The target was a DUF1653 domain-containing protein from Pseudomonadota.

Target sequence: MFGQTDESGQGPRHAFEYAWQIDEKFHCGLGYLETGIYEHFKSKPDDKKQYEVFGVVQNEREVLVIYRPLYGTRPMMIRPLSMFLEEVNKPDIGYKGPRFYLVSEN

Starting minibinder sequence: SMESILLKILIKFVAKSVSKGSLNATLVFKKIRKEFKKFVKEVEKHLSPKDQKTLKDAEKDAEQLLNLLEEYFAEKAAQ

This is the structural model for those sequences.
Amino acid sequence: MFGQTDESGQGPRHAFEYAWQIDEKFHCGLGYLETGIYEHFKSKPDDKKQYEVFGVVQNEREVLVIYRPLYGTRPMMIRPLSMFLEEVNKPDIGYKGPRFYLVSEN
Amino acid sequence: SMESILLKILIKFVAKSVSKGSLNATLVFKKIRKEFKKFVKEVEKHLSPKDQKTLKDAEKDAEQLLNLLEEYFAEKAAQ
């Protein structure tokens, strides 16, 4: 997954892997929502509306999705999980389904 | 990408700190920034100059995320 380590074995891959392994103990984003590329239901072949989801942040009251569009100025964004996962019903465009749907994991 | 990996690691730092029921967003995020900067400096020591530049660019995105989350949690604390 990561690139090469330096000669000491303390390269960037080692440091990243250590931090990643610690996070699995706390389930800080895994288990609520798959990370990866999501597509908004208004996306079109000539005007893709895709977003990378990096994970979630949870406190005692809510779960926040951390994501960013793959287009435009690509600002970091947050949204409550319930709003990210909501279903929409838009008869005027013939769509009924999730507001965001997963198109590529990781 | 180094950017995606760094952001995921930052999210874990934030989630770990806020899940502990902290009462003061300013103090929590000051500590998160300090710990994250320390982590980034340690990683930087092992990178080529090219990869160091990539890391610094990714840090800009990380700071944007930290600002967004701090503002959010500061507003929640005021409620």
């Amino acid at each position: 997954m990561f690139g090469q380590t330096d000669e000491s074995g303390q390269g960037p891959r080692h440091a990243f892997e250590y931090a990643w392994q610690i996070d699995e103990k706390f389930h800080c984003g895994l288990g609520y929502l798959e990370t990866g590329i999501y597509e908004h239901f208004k996306s079109k072949p000539d005007d893709k509306k895709q977003y990378e989801v990096f994970g979630v942040v949870q406190n005692e009251r809510e779960v926040l999705v951390i994501y960013r569009p793959l287009y435009g100025t690509r600002p970091m964004m947050i949204r409550p999980l319930s709003m990210f996962l909501e279903e929409v019903n838009k008869p005027d465009i013939g769509y009924k389904g999730p507001r965001f749907y997963l198109v590529s994991e990781n | 990408s180094m950017e995606s990996i760094l952001l995921k690691i930052l999210i874990k730092f934030v989630a770990k700190s806020v899940s502990k029921g902290s009462l003061n967003a300013t103090l929590v995020f000051k500590k998160i920034r300090k710990e994250f900067k320390k982590f980034v400096k340690e990683v930087e020591k092992h990178l080529s100059p090219k990869d160091q530049k990539t890391l610094k660019d990714a840090e800009k995105d990380a700071e944007q995320l930290l600002n967004l989350l701090e503002e959010y949690f500061a507003e929640k604390a005021a409620q």

All structures and binding changes described here were computed predictions, and none was measured.

## Step 1: Ile5 and Asp61

The binder received methionine in place of Ile5, which lay against target Phe2 and Phe16, and arginine in place of Asp61, which formed a salt bridge with target Arg68. The pair was predicted to be severely damaging, so the starting design remained the current lead. No reliable binding position emerged, possibly because two arginines would repel each other.

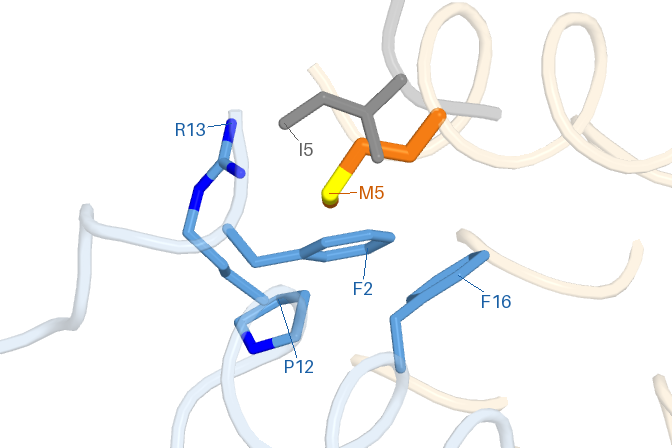
Methionine in place of Ile5, with the old side chain gray, the new one orange and target residues, including Phe2 and Phe16, blue. Here and below, any dashes link polar atoms that lie close in one sampled model; the text counts only contacts that most of the models share.

## Step 2: Ile11 and Val43

Tryptophan in place of Ile11 came with methionine in place of Val43. In helix 1, Ile11 had touched target Phe54 and Ile66; in helix 2, Val43 had touched target Phe16. The mutations were predicted to be damaging. The binder's placement became uncertain, perhaps because tryptophan was too bulky.

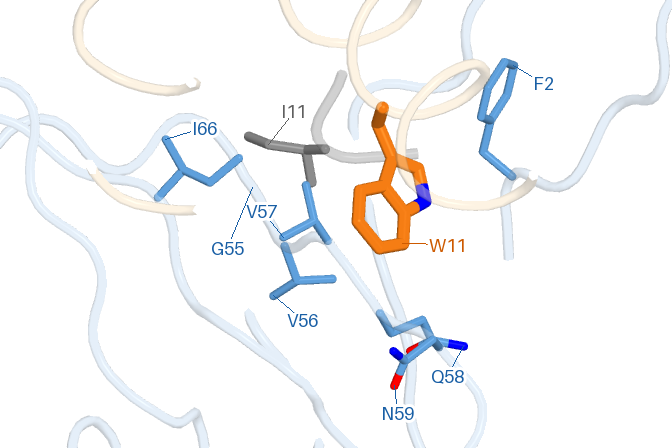
Tryptophan in place of Ile11, near target Val57 and Ile66.

## Step 3: Lys8 and Leu69

This step put methionine in place of Lys8, which rested on target Trp20 and Phe54, and tyrosine in place of Leu69, which grazed target Ile66 and Ile78. The predicted effect was damaging. Without a dependable model of the complex, the cause remained open.

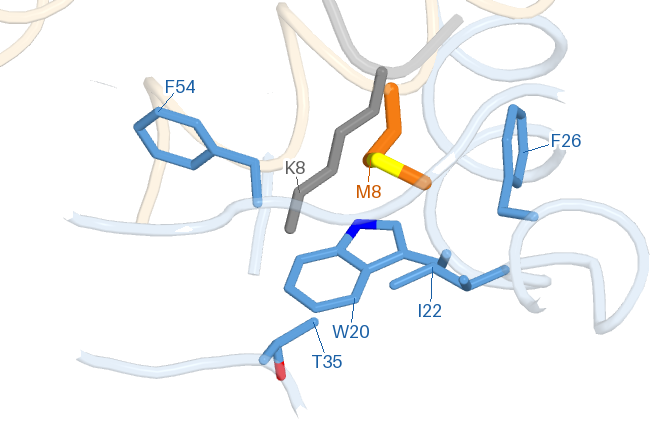
Methionine in place of Lys8, near target Trp20 and Phe54.

## Step 4: Ala15 and Tyr72

The binder took valine in place of Ala15, which touched target Cys28, and leucine in place of Tyr72, which hydrogen-bonded to target Glu62 and met Leu64 and Ile78. Together they were predicted to be highly damaging. The new contacts were uncertain, but leucine lacks the hydroxyl for that hydrogen bond, which may have contributed.

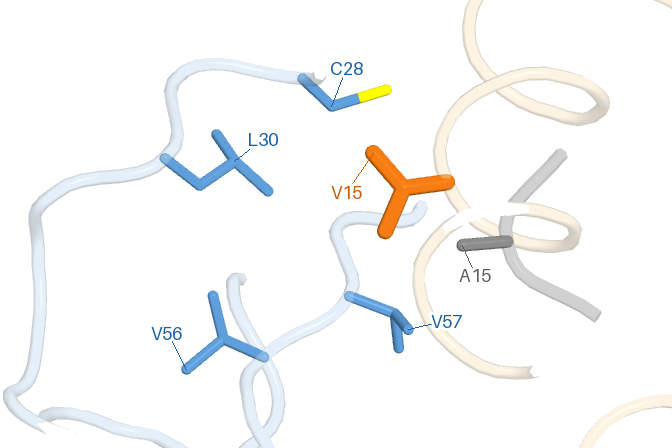
Valine in place of binder Ala15, near target Cys28 and Val57.

## Step 5: Leu68 and Phe73

Helix 3 received alanine in place of Leu68 and tyrosine in place of Phe73. The leucine had covered target Met76, Met77 and Ile78, and the phenylalanine target Val57, Asn59 and Leu64. This was predicted to be severely damaging. No trustworthy arrangement resulted; lost nonpolar surface or an awkward new hydroxyl could have been responsible.

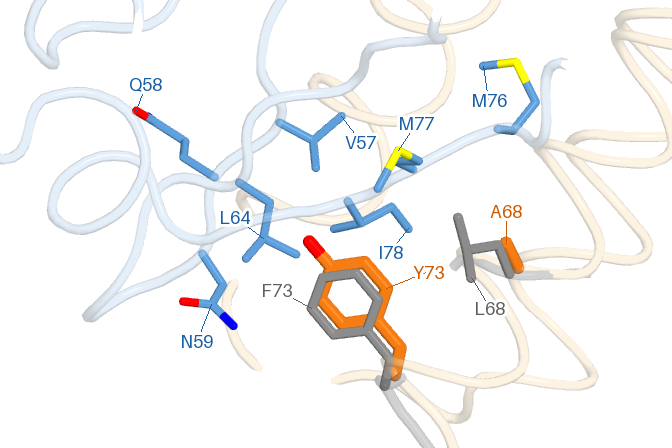
Alanine in place of Leu68 and tyrosine in place of Phe73, with target Val57, Leu64, Met76 and Ile78.

## Step 6: Ala25 and Glu35

Glycine in place of Ala25, in a loop, accompanied alanine in place of Glu35, in helix 2. Neither old residue consistently touched the target. The pair was predicted to be advantageous and entered the current lead. The new residues made no lasting contact either, though binder Val18 now met target Gln58, so any benefit was probably indirect.

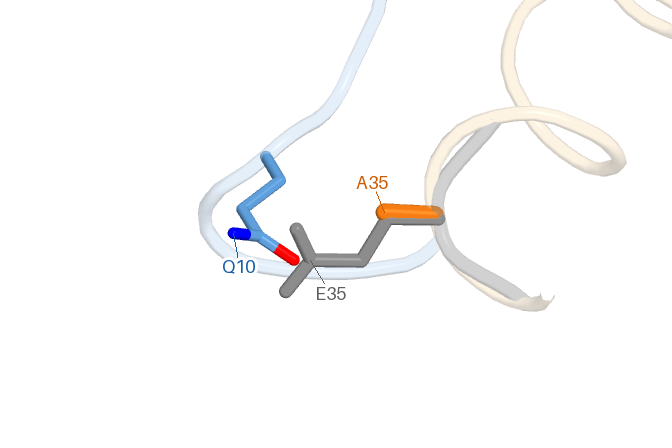
Alanine in place of Glu35, with target Gln10 and the earlier binder overlaid on the new model.

## Step 7: Val14 and Thr54

Next came isoleucine in place of Val14, which touched target Val57, and histidine in place of Thr54, a helix 3 residue with no regular partner. Predicted to be advantageous together, both were kept. Ile14 still met target Val57, while His54 stayed unengaged. Binder Lys8 gained a salt bridge to target Asp23, and binder Ile9 and Phe39 left target Phe16. Isoleucine's extra carbon may have adjusted how helix 1 sat.

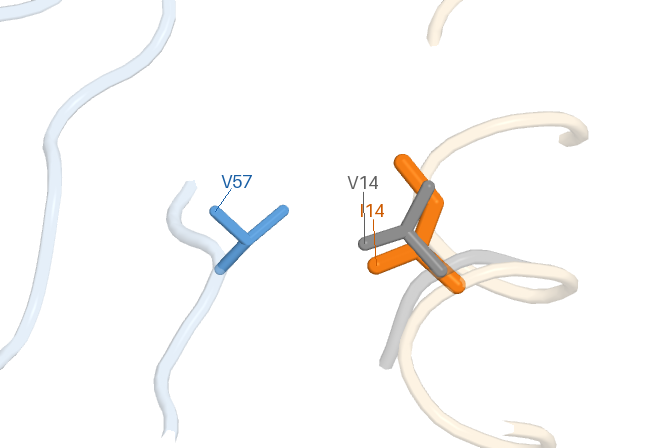
Isoleucine in place of Val14 beside target Val57, with the earlier binder overlaid on the new model.

## Step 8: Asp51 and Asp61

Helix 3 took leucine in place of Asp51, which had no stable contact, and glutamate in place of Asp61, the partner of target Arg68. The combination was predicted to be damaging. Glu61 preserved the salt bridge, but binder Gln64 lost its hydrogen bond to the backbone of target Met76. The longer acid may have nudged the helix.

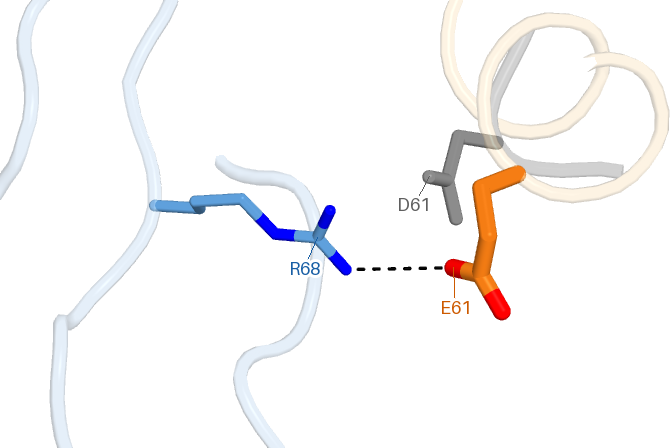
Glutamate in place of Asp61, beside target Arg68.

## Step 9: Met2 and Leu69

The mutations were alanine in place of Met2, which touched target Phe16, and serine in place of Leu69, by now against target Val57 and Ile78. They were predicted to be damaging. The binder shifted, its Ala2 meeting target Pro12 and its Ser69 only skimming leucine's former partners. Small, polar serine probably covered that hydrophobic patch poorly.

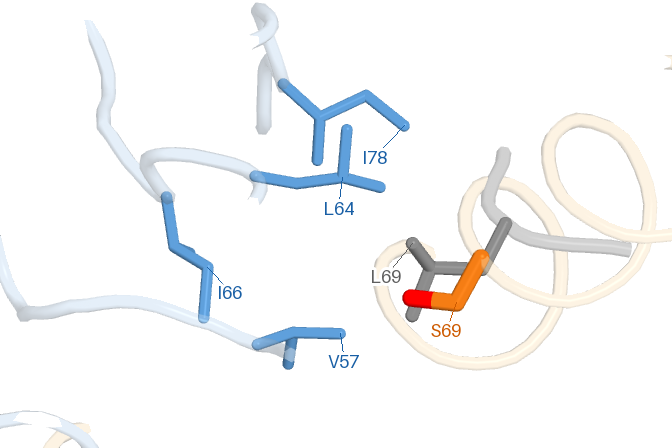
Serine in place of Leu69, near target Val57 and Ile78.

## Step 10: Val43 and Leu68

Phenylalanine in place of Val43, which contacted target Ala15 and Phe16, was paired with valine in place of Leu68, which contacted target Met76 and Met77. A damaging effect was predicted. Of its partners, Phe43 kept only target Ala15, while Val68 switched to target Ile78. Valine may have lacked leucine's reach.

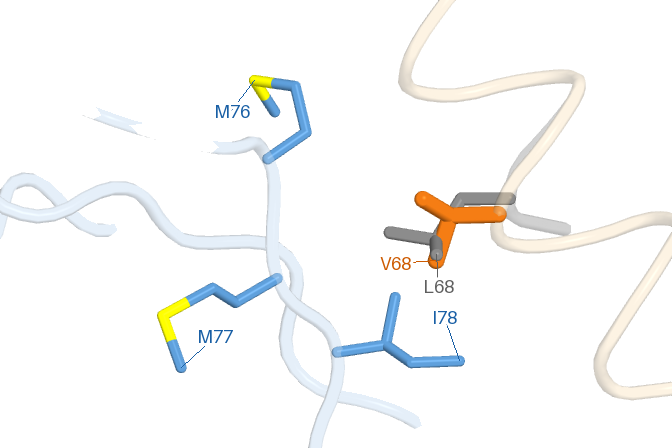
Valine in place of Leu68, with target Met76, Met77 and Ile78.

## Step 11: Met2 and Leu69

This variant had aspartate in place of Met2, the neighbor of target Phe16, and lysine in place of Leu69, the neighbor of target Val57 and Ile78. It was predicted to be strongly damaging. The binder could not be placed reliably, plausibly because burying charges against nonpolar surfaces is costly.

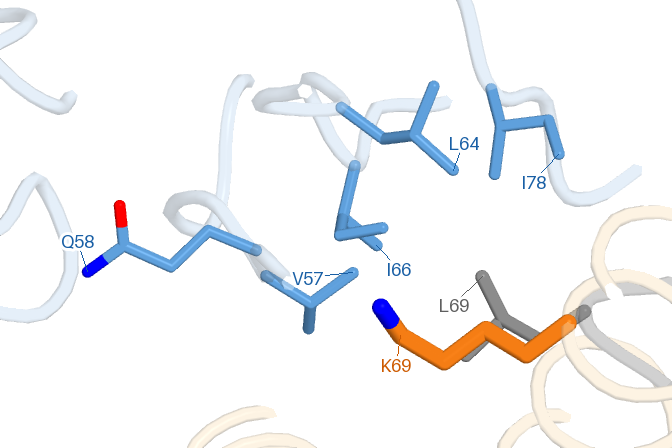
Lysine in place of Leu69, overlaid on the earlier complex near target Val57 and Ile78.

## Step 12: Lys8 and His46

Arginine in place of Lys8 came with lysine in place of His46. Lys8 had paired with target Asp23 and touched Cys28, and His46 had shared a backbone hydrogen bond with target Gly11. The pair was predicted to be tolerated, leaving the current lead unchanged. Arg8 engaged target Glu52, Phe54 and Asn106, while Lys46 made only glancing contact. Gains and losses may have balanced.

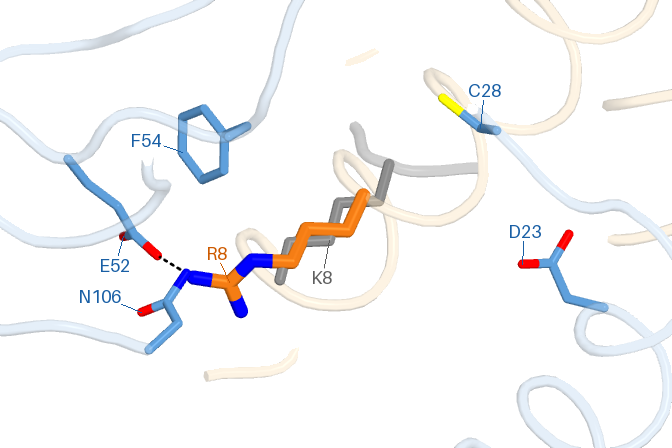
Arginine in place of Lys8, with target Asp23, Glu52, Phe54 and Asn106.

## Step 13: Ile9 and Leu68

The binder received valine in place of Ile9, which touched target Ala19, and tyrosine in place of Leu68, which lay on target Met76 and Met77. The predicted result was severely damaging. No clear binding arrangement emerged; the large ring may have fitted poorly against the target's strand.

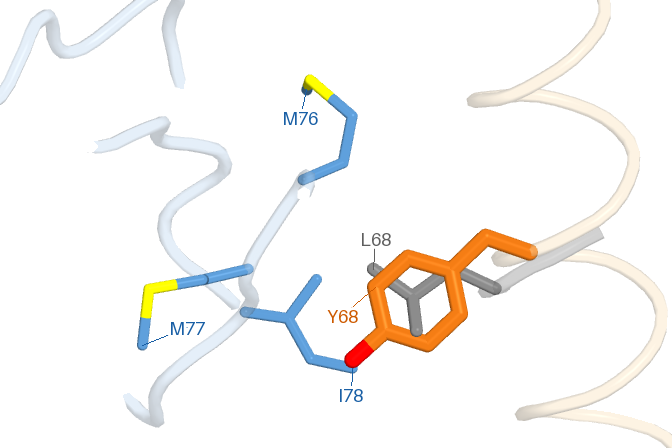
Tyrosine in place of Leu68, near target Met76, Met77 and Ile78.

## Step 14: Met2 and Phe73

This step put phenylalanine in place of Met2, beside target Phe16, and valine in place of Phe73, beside target Asn59 and Leu64. The mutations were predicted to be tolerated but were not kept. Binder Phe2 retained the contact with target Phe16, whereas Val73 hardly reached target Asn59. Binder Leu23 engaged that asparagine, possibly compensating.

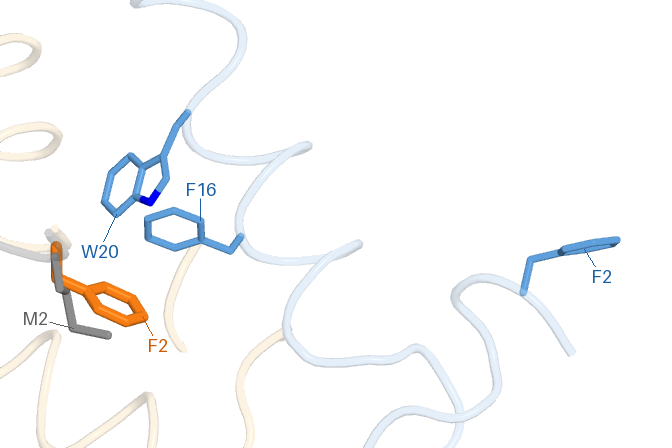
Phenylalanine in place of binder Met2, with target Phe2, Phe16 and Trp20.

## Step 15: Ile11 and Leu68

Arginine in place of Ile11 accompanied glutamine in place of Leu68. The isoleucine had contacted target Phe54, Gly55, Val57 and Ile66, and the leucine target Met76 and Met77. This was predicted to be highly damaging. Both new residues hydrogen-bonded to the target backbone, arginine at Phe54 and Val56 and glutamine at Met76. Those bonds apparently could not repay the loss of hydrophobic packing.

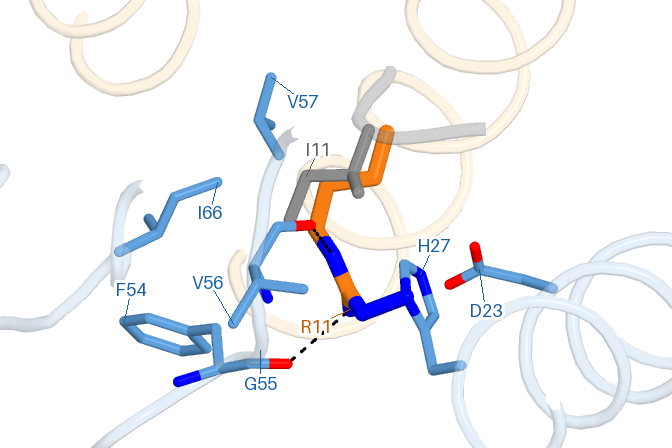
Arginine in place of Ile11, with target Phe54, Gly55, Val56 and Ile66.

## Step 16: Ser4 and Val18

Helix 1 took glutamate in place of Ser4, which hydrogen-bonded to target Glu52 and touched Phe54, and isoleucine in place of Val18, which brushed target Gln58 and Asn59. The pair was predicted to be advantageous and joined the current lead. The binder shifted, leaving Glu4 without a regular partner and setting its Ile18 and Ala15 against target Val57. Binder Lys8 now paired with target Glu52, and binder Met2 left target Phe16. Fuller coverage of Val57 may have favored this position.

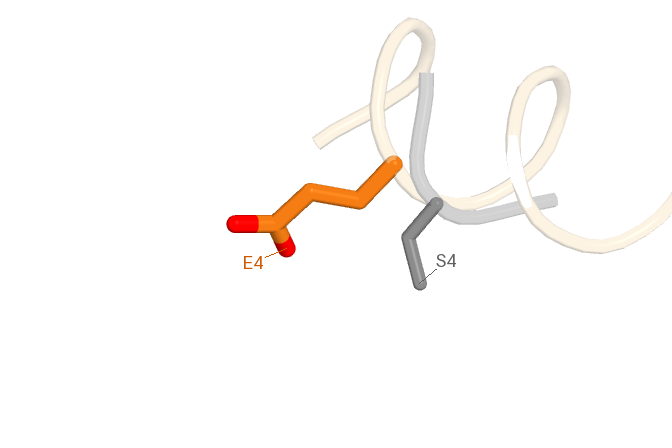
Glutamate in place of Ser4, with the earlier binder overlaid on the new model and no target residue near enough to draw.

## Step 17: Lys41 and Val43

Helix 2 received arginine in place of Lys41 and leucine in place of Val43, neither of which steadily touched the target by then. The changes were predicted to be tolerated and were not retained. The binder shifted, but Arg41 stayed unengaged and Leu43 only grazed target Ala15, suggesting that both positions were peripheral.

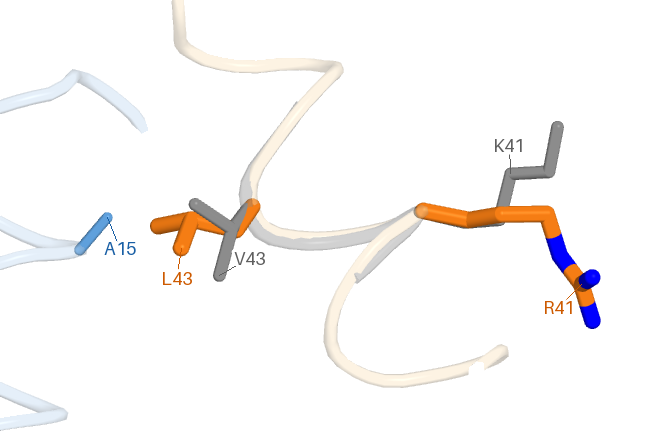
Leucine in place of Val43 and arginine in place of Lys41, with target Ala15 and the earlier binder overlaid on the new model.

## Step 18: Ile18 and Lys41

Valine in place of Ile18, which rested on target Val57, was combined with arginine in place of the unengaged Lys41. The pair was predicted to be severely damaging. The binder moved: Val18 met target Gln58, binder Ala15 left target Val57, and Lys8 lost its bridge to target Glu52. Since Arg41 had appeared in a tolerated pair, the shorter side chain at position 18 was the likelier cause.

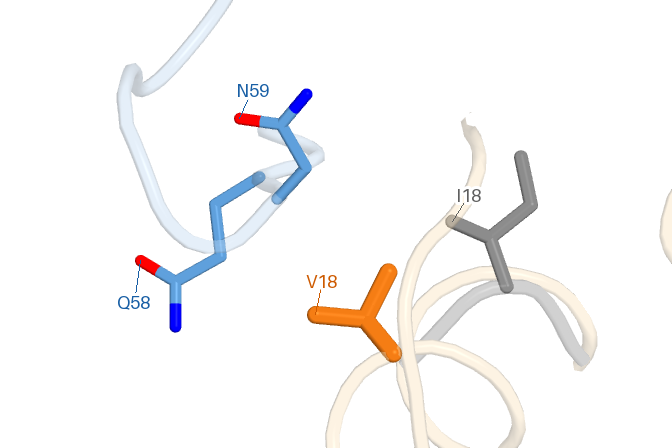
Valine in place of Ile18 near target Gln58 and Asn59, with the earlier binder overlaid on the new model.

## What the predictions favored

The best design came from step 16 and was predicted to bind far better than the start, with a confidently modelled interface. It carried Glu4, Ile14, Ile18, Gly25, Ala35 and His54.

Final sequence: SMEEILLKILIKFIAKSISKGSLNGTLVFKKIRKAFKKFVKEVEKHLSPKDQKHLKDAEKDAEQLLNLLEEYFAEKAAQ

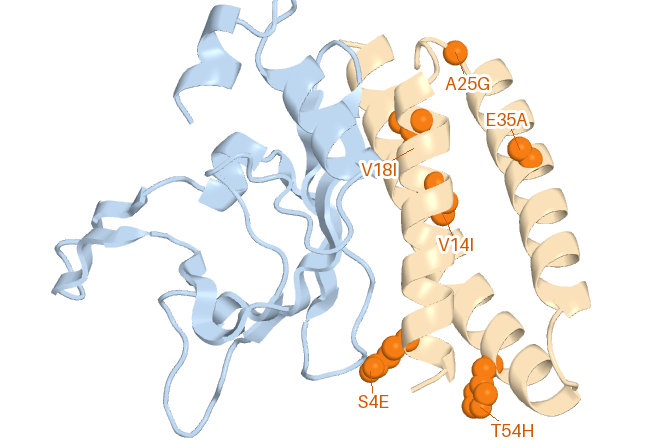
The final complex, with the target pale blue, the binder pale orange and the mutated side chains as orange spheres.

The predictions favored hydrophobic side chains from helices 1 and 3 laid across the target's strands. Binder Leu7 and Ile11 covered target Phe54, binder Ala15 and Ile18 covered target Val57, and binder Leu65, Leu68 and Leu69 covered the patch around target Ile66 and Ile78. Polar partners completed the interface: a positive residue at position 8 for target Glu52, aspartate at 61 for target Arg68, glutamine at 64 for the backbone of target Met76, and tyrosine at 72 for target Glu62. The early contacts with target Phe16 appeared dispensable.

Because mutations came in pairs, individual effects remained inferences. Even so, the predictions argued against bulky or charged replacements for binder Ile11, polar or charged ones for Leu69, and smaller, aromatic or polar ones for Leu68. They also disfavored shortening Ile18, replacing Tyr72 with leucine, and lengthening Asp61 or reversing its charge.